Client: The target is a SnoaL-like domain from Micrococcaceae: MSVELPIAIQKAFDATNAGDSEAFVAAFAADGFINDWGRQLNGSAGIASWDQSDNIGKQASWEALSIETHGRGKYLVSIKTGGNGYNGVSPFVFTLAGDARDKIQSMVISAG

The starting antibody Fv, numbered sequentially along each chain, is: VH: EVQLLESGGGLVQPGGSLRLSCAASGFTFSNDVMSWVRQAPGKGLEWVSAISQGRGLIYYADSVKGRFTISRDNSKNTLYLQMNSLRAEDTAVYYCAKASLLDSYWGQGTLVTVSS VL: DIQMTQSPSSLSASVGDRVTITCRASQSVAVLVNWYQQKPGKAPKLLIYAAFFLASGVPSRFSGSGSGTDFTLTISSLQPEDFATYYCQQLNFGSGLTFGQGTKVEIK

Consultant: Every effect described here rests on a computer model's assessment of the interface, so structures and outcomes alike are predicted, not measured.

Client: What does heavy-chain L102V do?

Consultant: L102, in CDR-H3, rests against target L76 and P91. Predicted affinity is essentially unchanged, so the starting design remains the reference, the best design so far. Valine reaches both residues too, suggesting that leucine's extra carbon adds little.

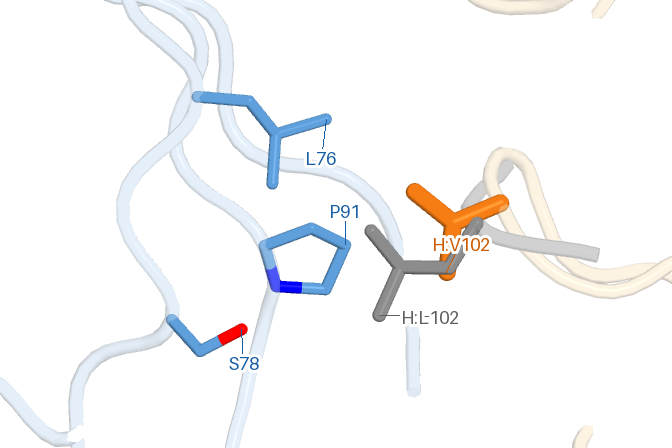
Heavy-chain L102V beside target L76, S78 and P91, with the old side chain gray, the new one orange and target residues blue. Only one of the repeated predictions is pictured each time, with dashes for its possible hydrogen bonds; the text goes by what most predictions agree on, which may be fewer bonds.

Client: And light-chain Y49F+N92F?

Consultant: Framework Y49 hydrogen-bonds to target E68 and touches L76, while N92 in CDR-L3 grazes target W37 and G38. Computed binding goes down sharply, and the pair is dropped. The model cannot place this mutant reliably. Losing the hydroxyl that bonds to E68 or crowding the W37 loop could each be responsible.

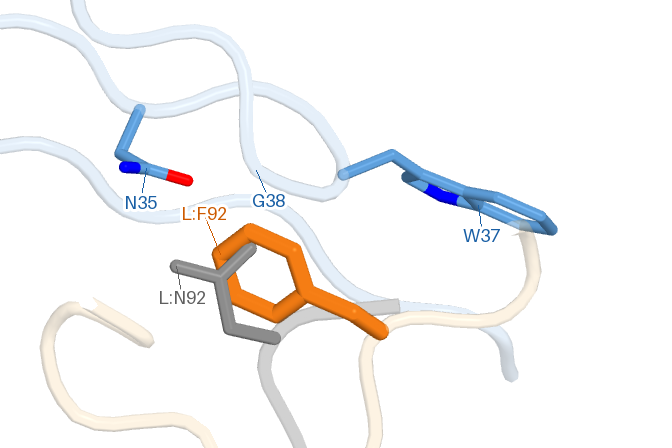
Light-chain N92F with target N35, W37 and G38.

Client: What about light-chain L32R?

Consultant: L32, in CDR-L1, lies against target V108. The predicted effect is strongly negative, and leucine stays. No dependable binding arrangement emerges, but a long, charged side chain plausibly fits poorly in this nonpolar contact.

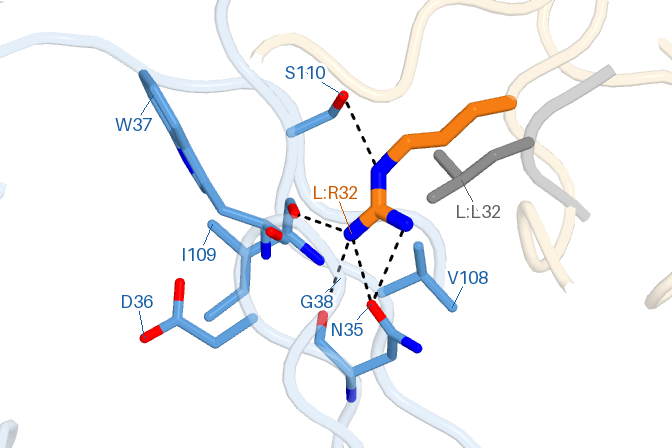
Light-chain L32R with target N35 to G38 and V108 to S110.

Client: How does heavy-chain L102K fare?

Consultant: It replaces the leucine touching target L76 and P91. Predicted affinity is higher, and this mutant becomes the reference. Lysine keeps the L76 contact and forms a salt bridge with target E68. Its carbon chain probably stands in for leucine while its amine reaches a polar partner, which valine cannot do.

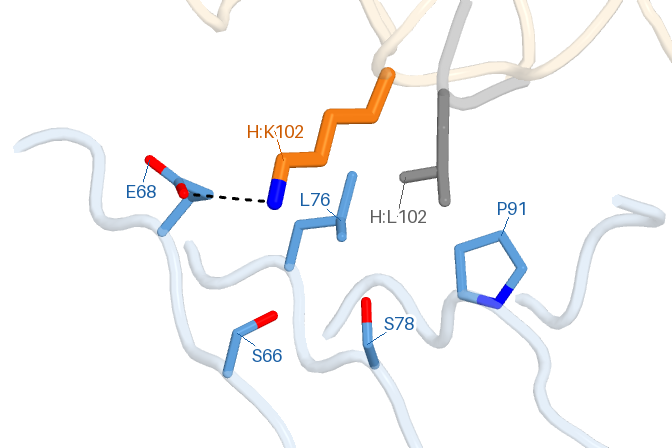
Heavy-chain L102K with target S66, E68, L76, S78 and P91.

Client: What happens with light-chain G94Y?

Consultant: G94, in CDR-L3, has no lasting contact with the target. The edit is expected to enhance affinity and joins the reference. Tyrosine lies against target W37, likely supplying aromatic surface where glycine offered none. Other contacts shift too: heavy-chain V33 trades target A111 for W37, and light-chain N92 settles against target G38.

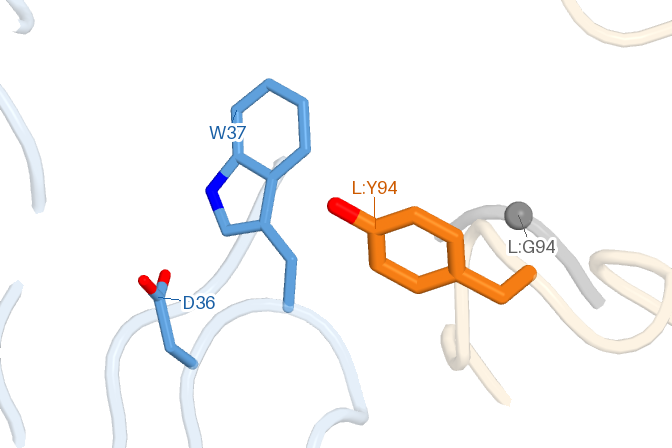
Light-chain G94Y with target D36 and W37.

Client: And light-chain L32K?

Consultant: In the current reference, L32 touches target W37, V108 and S110. Computed binding falls steeply, so the edit is discarded. The mutant's position on the target is uncertain. As with arginine, extra length and charge may be hard to accommodate here.

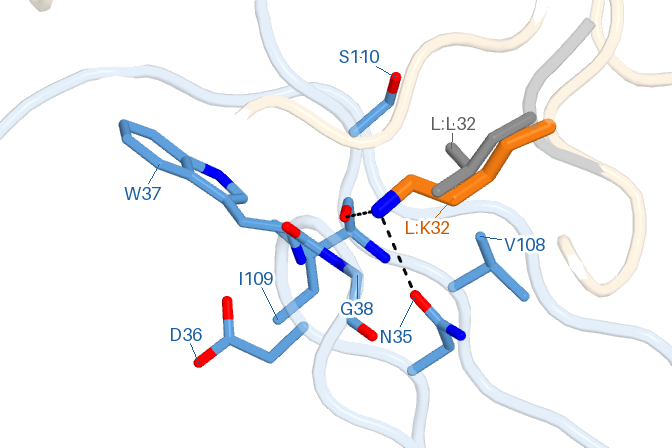
Light-chain L32K with target N35 to G38 and V108 to S110.

Client: What about heavy-chain A99L + light-chain Y49R?

Consultant: A99, in CDR-H3, touches target G112, and Y49 is the tyrosine contacting target E68 and L76. The pair is predicted to improve binding, and both edits enter the reference. R49 forms a salt bridge with E68, while heavy-chain K102 gives up its own. L99 has no persistent target contact, but heavy-chain K98 now hydrogen-bonds to the backbone of G112, and heavy-chain S100 touches that residue. Charge pairing or a resettled loop could explain the gain, and neither edit can be credited alone.

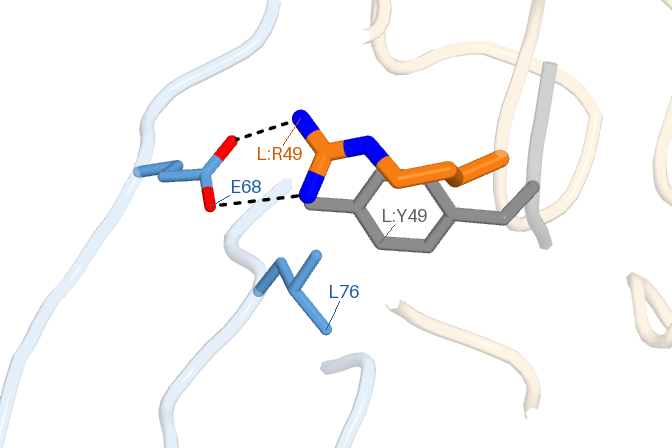
Light-chain Y49R with target E68 and L76.

Client: What does light-chain F52Y do?

Consultant: F52, in CDR-L2, has a backbone hydrogen bond with target H70 and leans on H70 and K74. Computed binding hardly moves, and the reference keeps phenylalanine. Tyrosine makes the same contacts, so its hydroxyl appears to add nothing.

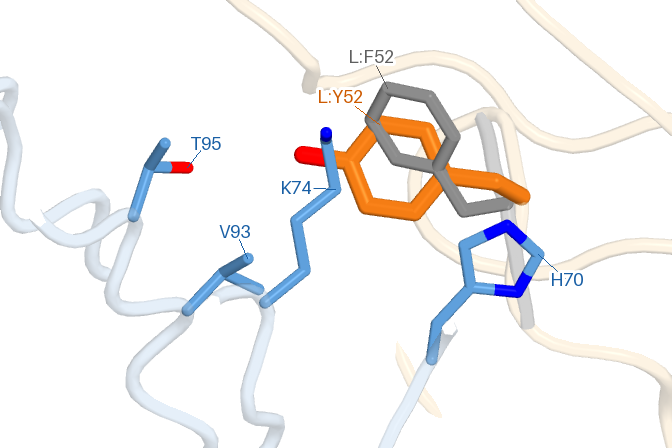
Light-chain F52Y with target H70, K74, V93 and T95.

Client: And heavy-chain S100N + light-chain F53D?

Consultant: S100 touches target G112, and F53 in CDR-L2 covers target E68, T69, H70, K74, Y75 and L76. Predicted affinity is far lower, and neither edit is kept. The model finds no trustworthy arrangement. Aspartate removes a broad ring and brings negative charge near E68, a plausible cause, though S100N may contribute.

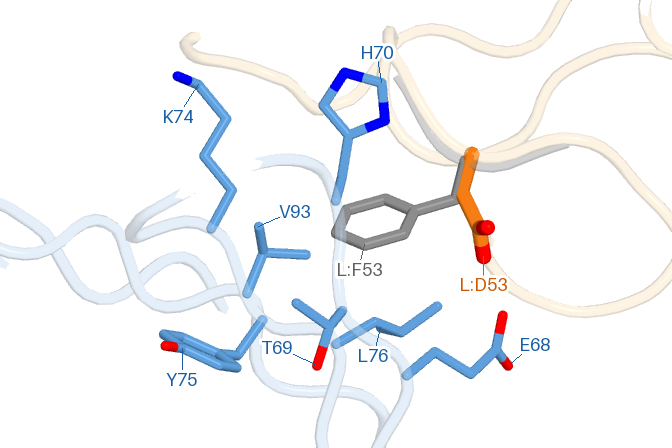
Light-chain F53D, overlaid on the earlier design's pose, with target E68 to H70, K74 to L76 and V93.

Client: How about heavy-chain D32F?

Consultant: D32, in CDR-H1, only brushes target G112. The edit is expected to reduce affinity and is set aside. Phenylalanine makes fuller contact with G112, but heavy-chain S52 and R55 lose target W37, and R55 loses a salt bridge with target D36. The ring may shift the binder enough to loosen CDR-H2.

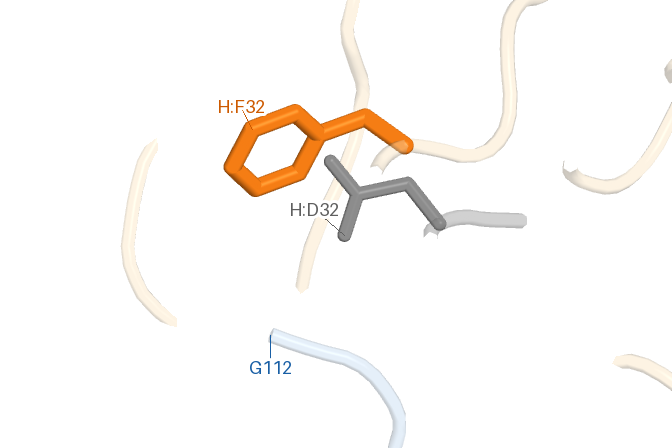
Heavy-chain D32F with target G112.

Client: What happens with heavy-chain S100I?

Consultant: This serine sits against target G112. The predicted effect is neutral, leaving the reference as it is. Isoleucine touches target A111 as well, and heavy-chain K102 regains target E68. However, K102 loses a hydrogen bond to target S66, and heavy-chain K98 loses its bond to G112. The gains and losses may cancel.

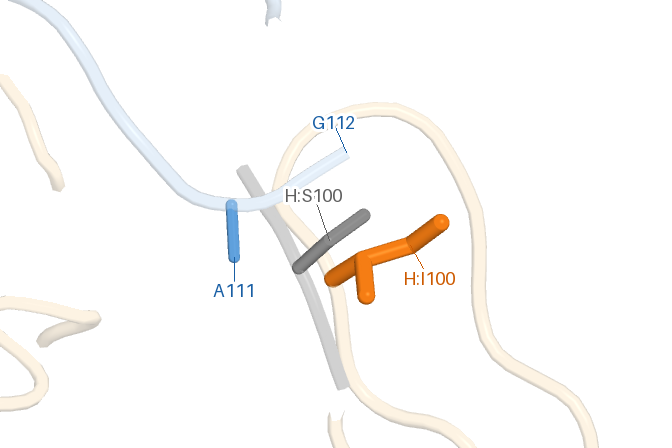
Heavy-chain S100I with target A111 and G112.

Client: And heavy-chain R55H + light-chain F93L?

Consultant: R55, in CDR-H2, pairs with target D36 and touches W37. F93, in CDR-L3, meets target W37 through both side-chain contact and a backbone-to-backbone hydrogen bond. Computed binding goes down, so the pair is not adopted. L93 preserves both interactions, whereas the shorter, largely uncharged H55 makes no stable contact. That points toward the lost arginine, although the edits are not separated.

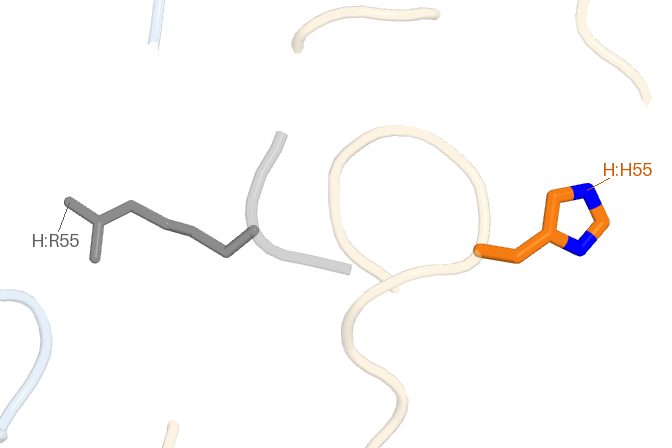
Heavy-chain R55H, with the old binder overlaid on the new pose and no target residue near enough to draw.

Client: What about light-chain F53T?

Consultant: F53 spans target E68 to H70 and K74 to L76. This edit is predicted to impair binding severely, and phenylalanine stays. Again the complex cannot be modelled with confidence. With only one edit and no added charge, the result suggests that the large ring itself matters, and its loss could also account for the mutant containing F53D.

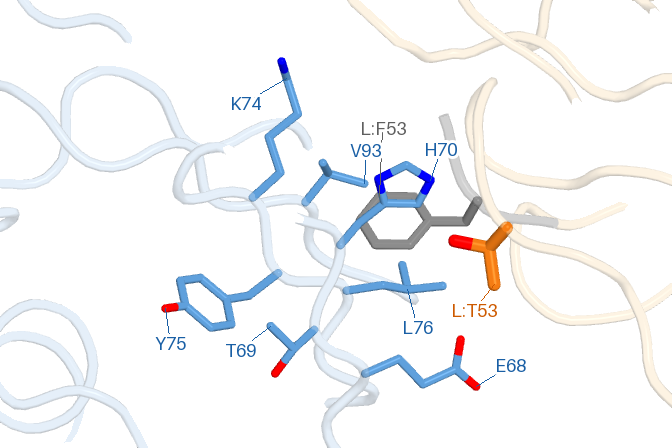
Light-chain F53T with target E68 to H70, K74 to L76 and V93.

Client: How does heavy-chain K98D fare?

Consultant: K98, in CDR-H3, hydrogen-bonds to the backbone of target G112. Predicted affinity is lower, and lysine is retained. Aspartate has no consistent target contact, and heavy-chain R55 loses target D36 and W37. G112 ends the modelled target chain, where backbone oxygens likely suit a long, positive donor better than a short acid.

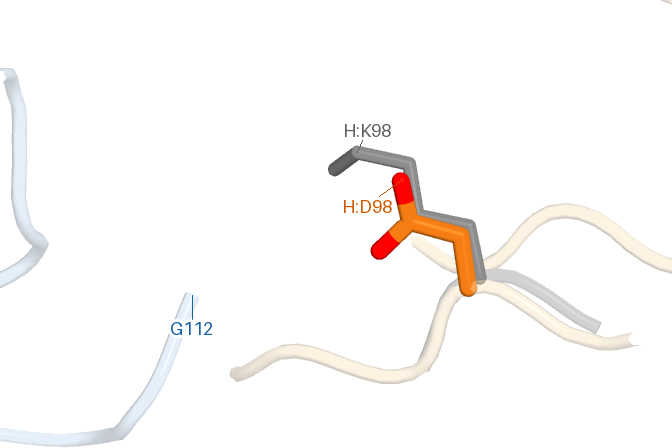
Heavy-chain K98D with target G112.

Client: And heavy-chain D32Y?

Consultant: The aspartate makes only glancing contact with target G112. The predicted effect is negative, so the reference stands. Tyrosine lies against G112, but heavy-chain V33 and S52 lose target W37, and heavy-chain R55 loses its salt bridge to target D36. Both rings tried here seem to gain a small contact at the expense of the grip around W37.

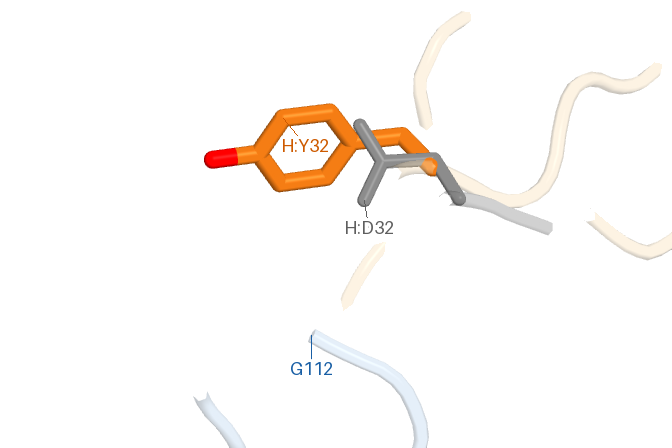
Heavy-chain D32Y with target G112.

Client: What does light-chain L32F do?

Consultant: L32 currently touches target V108. Computed binding goes down a long way, and the edit is left out. Phenylalanine contacts target N35, W37, G38, V108, I109 and S110, while light-chain A30 loses N35. These contacts do not explain so large a drop. Since arginine and lysine also fare badly, the site may have little room for anything longer or bulkier than leucine.

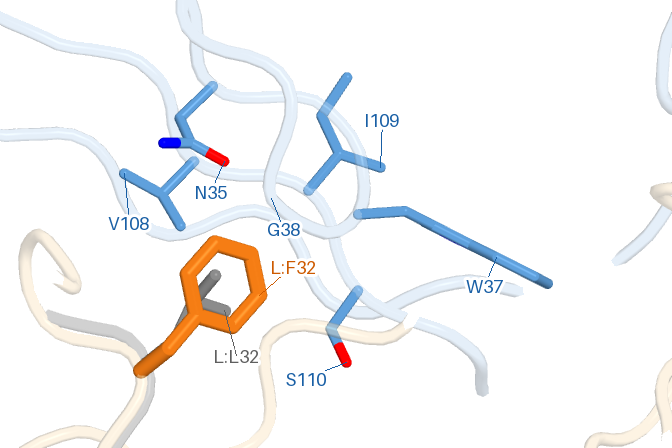
Light-chain L32F with target N35, W37, G38 and V108 to S110.

Client: Which design comes out best overall?

Consultant: The one carrying heavy-chain A99L+L102K and light-chain Y49R+G94Y. Its predicted affinity is far higher than the starting design's, and its interface is modelled with confidence. Its sequence is: VH: EVQLLESGGGLVQPGGSLRLSCAASGFTFSNDVMSWVRQAPGKGLEWVSAISQGRGLIYYADSVKGRFTISRDNSKNTLYLQMNSLRAEDTAVYYCAKLSLKDSYWGQGTLVTVSS VL: DIQMTQSPSSLSASVGDRVTITCRASQSVAVLVNWYQQKPGKAPKLLIRAAFFLASGVPSRFSGSGSGTDFTLTISSLQPEDFATYYCQQLNFYSGLTFGQGTKVEIK

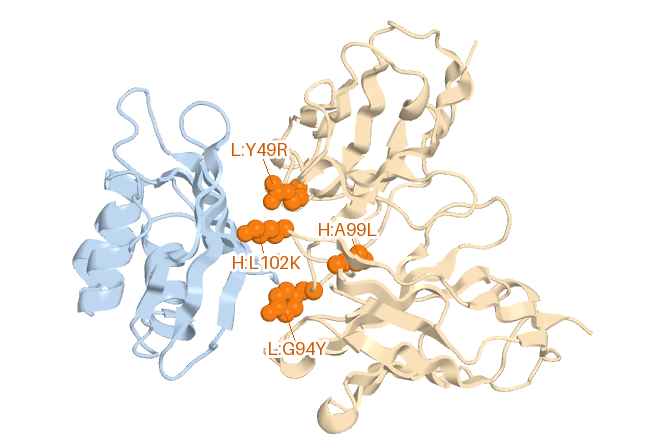
The whole final complex, with the target pale blue, the binder pale orange and side chains that differ from the start as orange spheres.

Client: So what does this target want from a binder?

Consultant: The predictions favor surrounding target W37 with nonpolar and aromatic surface, here from heavy-chain V33 and L57 and light-chain F93 and Y94. On the target's strands, they favor a large ring at light-chain 53, leucine at light-chain 32 against V108, and either phenylalanine or tyrosine at light-chain 52 beside H70.

They also favor long, positive side chains with polar partners. Light-chain R49 pairs with target E68 and heavy-chain R55 with target D36, though both were changed only alongside another edit. Heavy-chain K98 reaches the backbone of target G112. Heavy-chain K102 ends up hydrogen-bonding to target S66 and S78 while lying against L76 and P91.

The changes to avoid, on these predictions, are longer or bulkier residues at light-chain 32, small polar ones at light-chain 53, aromatic rings at heavy-chain 32 and an acid at heavy-chain 98. An added contact is not enough in itself, especially when it comes at the cost of the hold on target D36 and W37.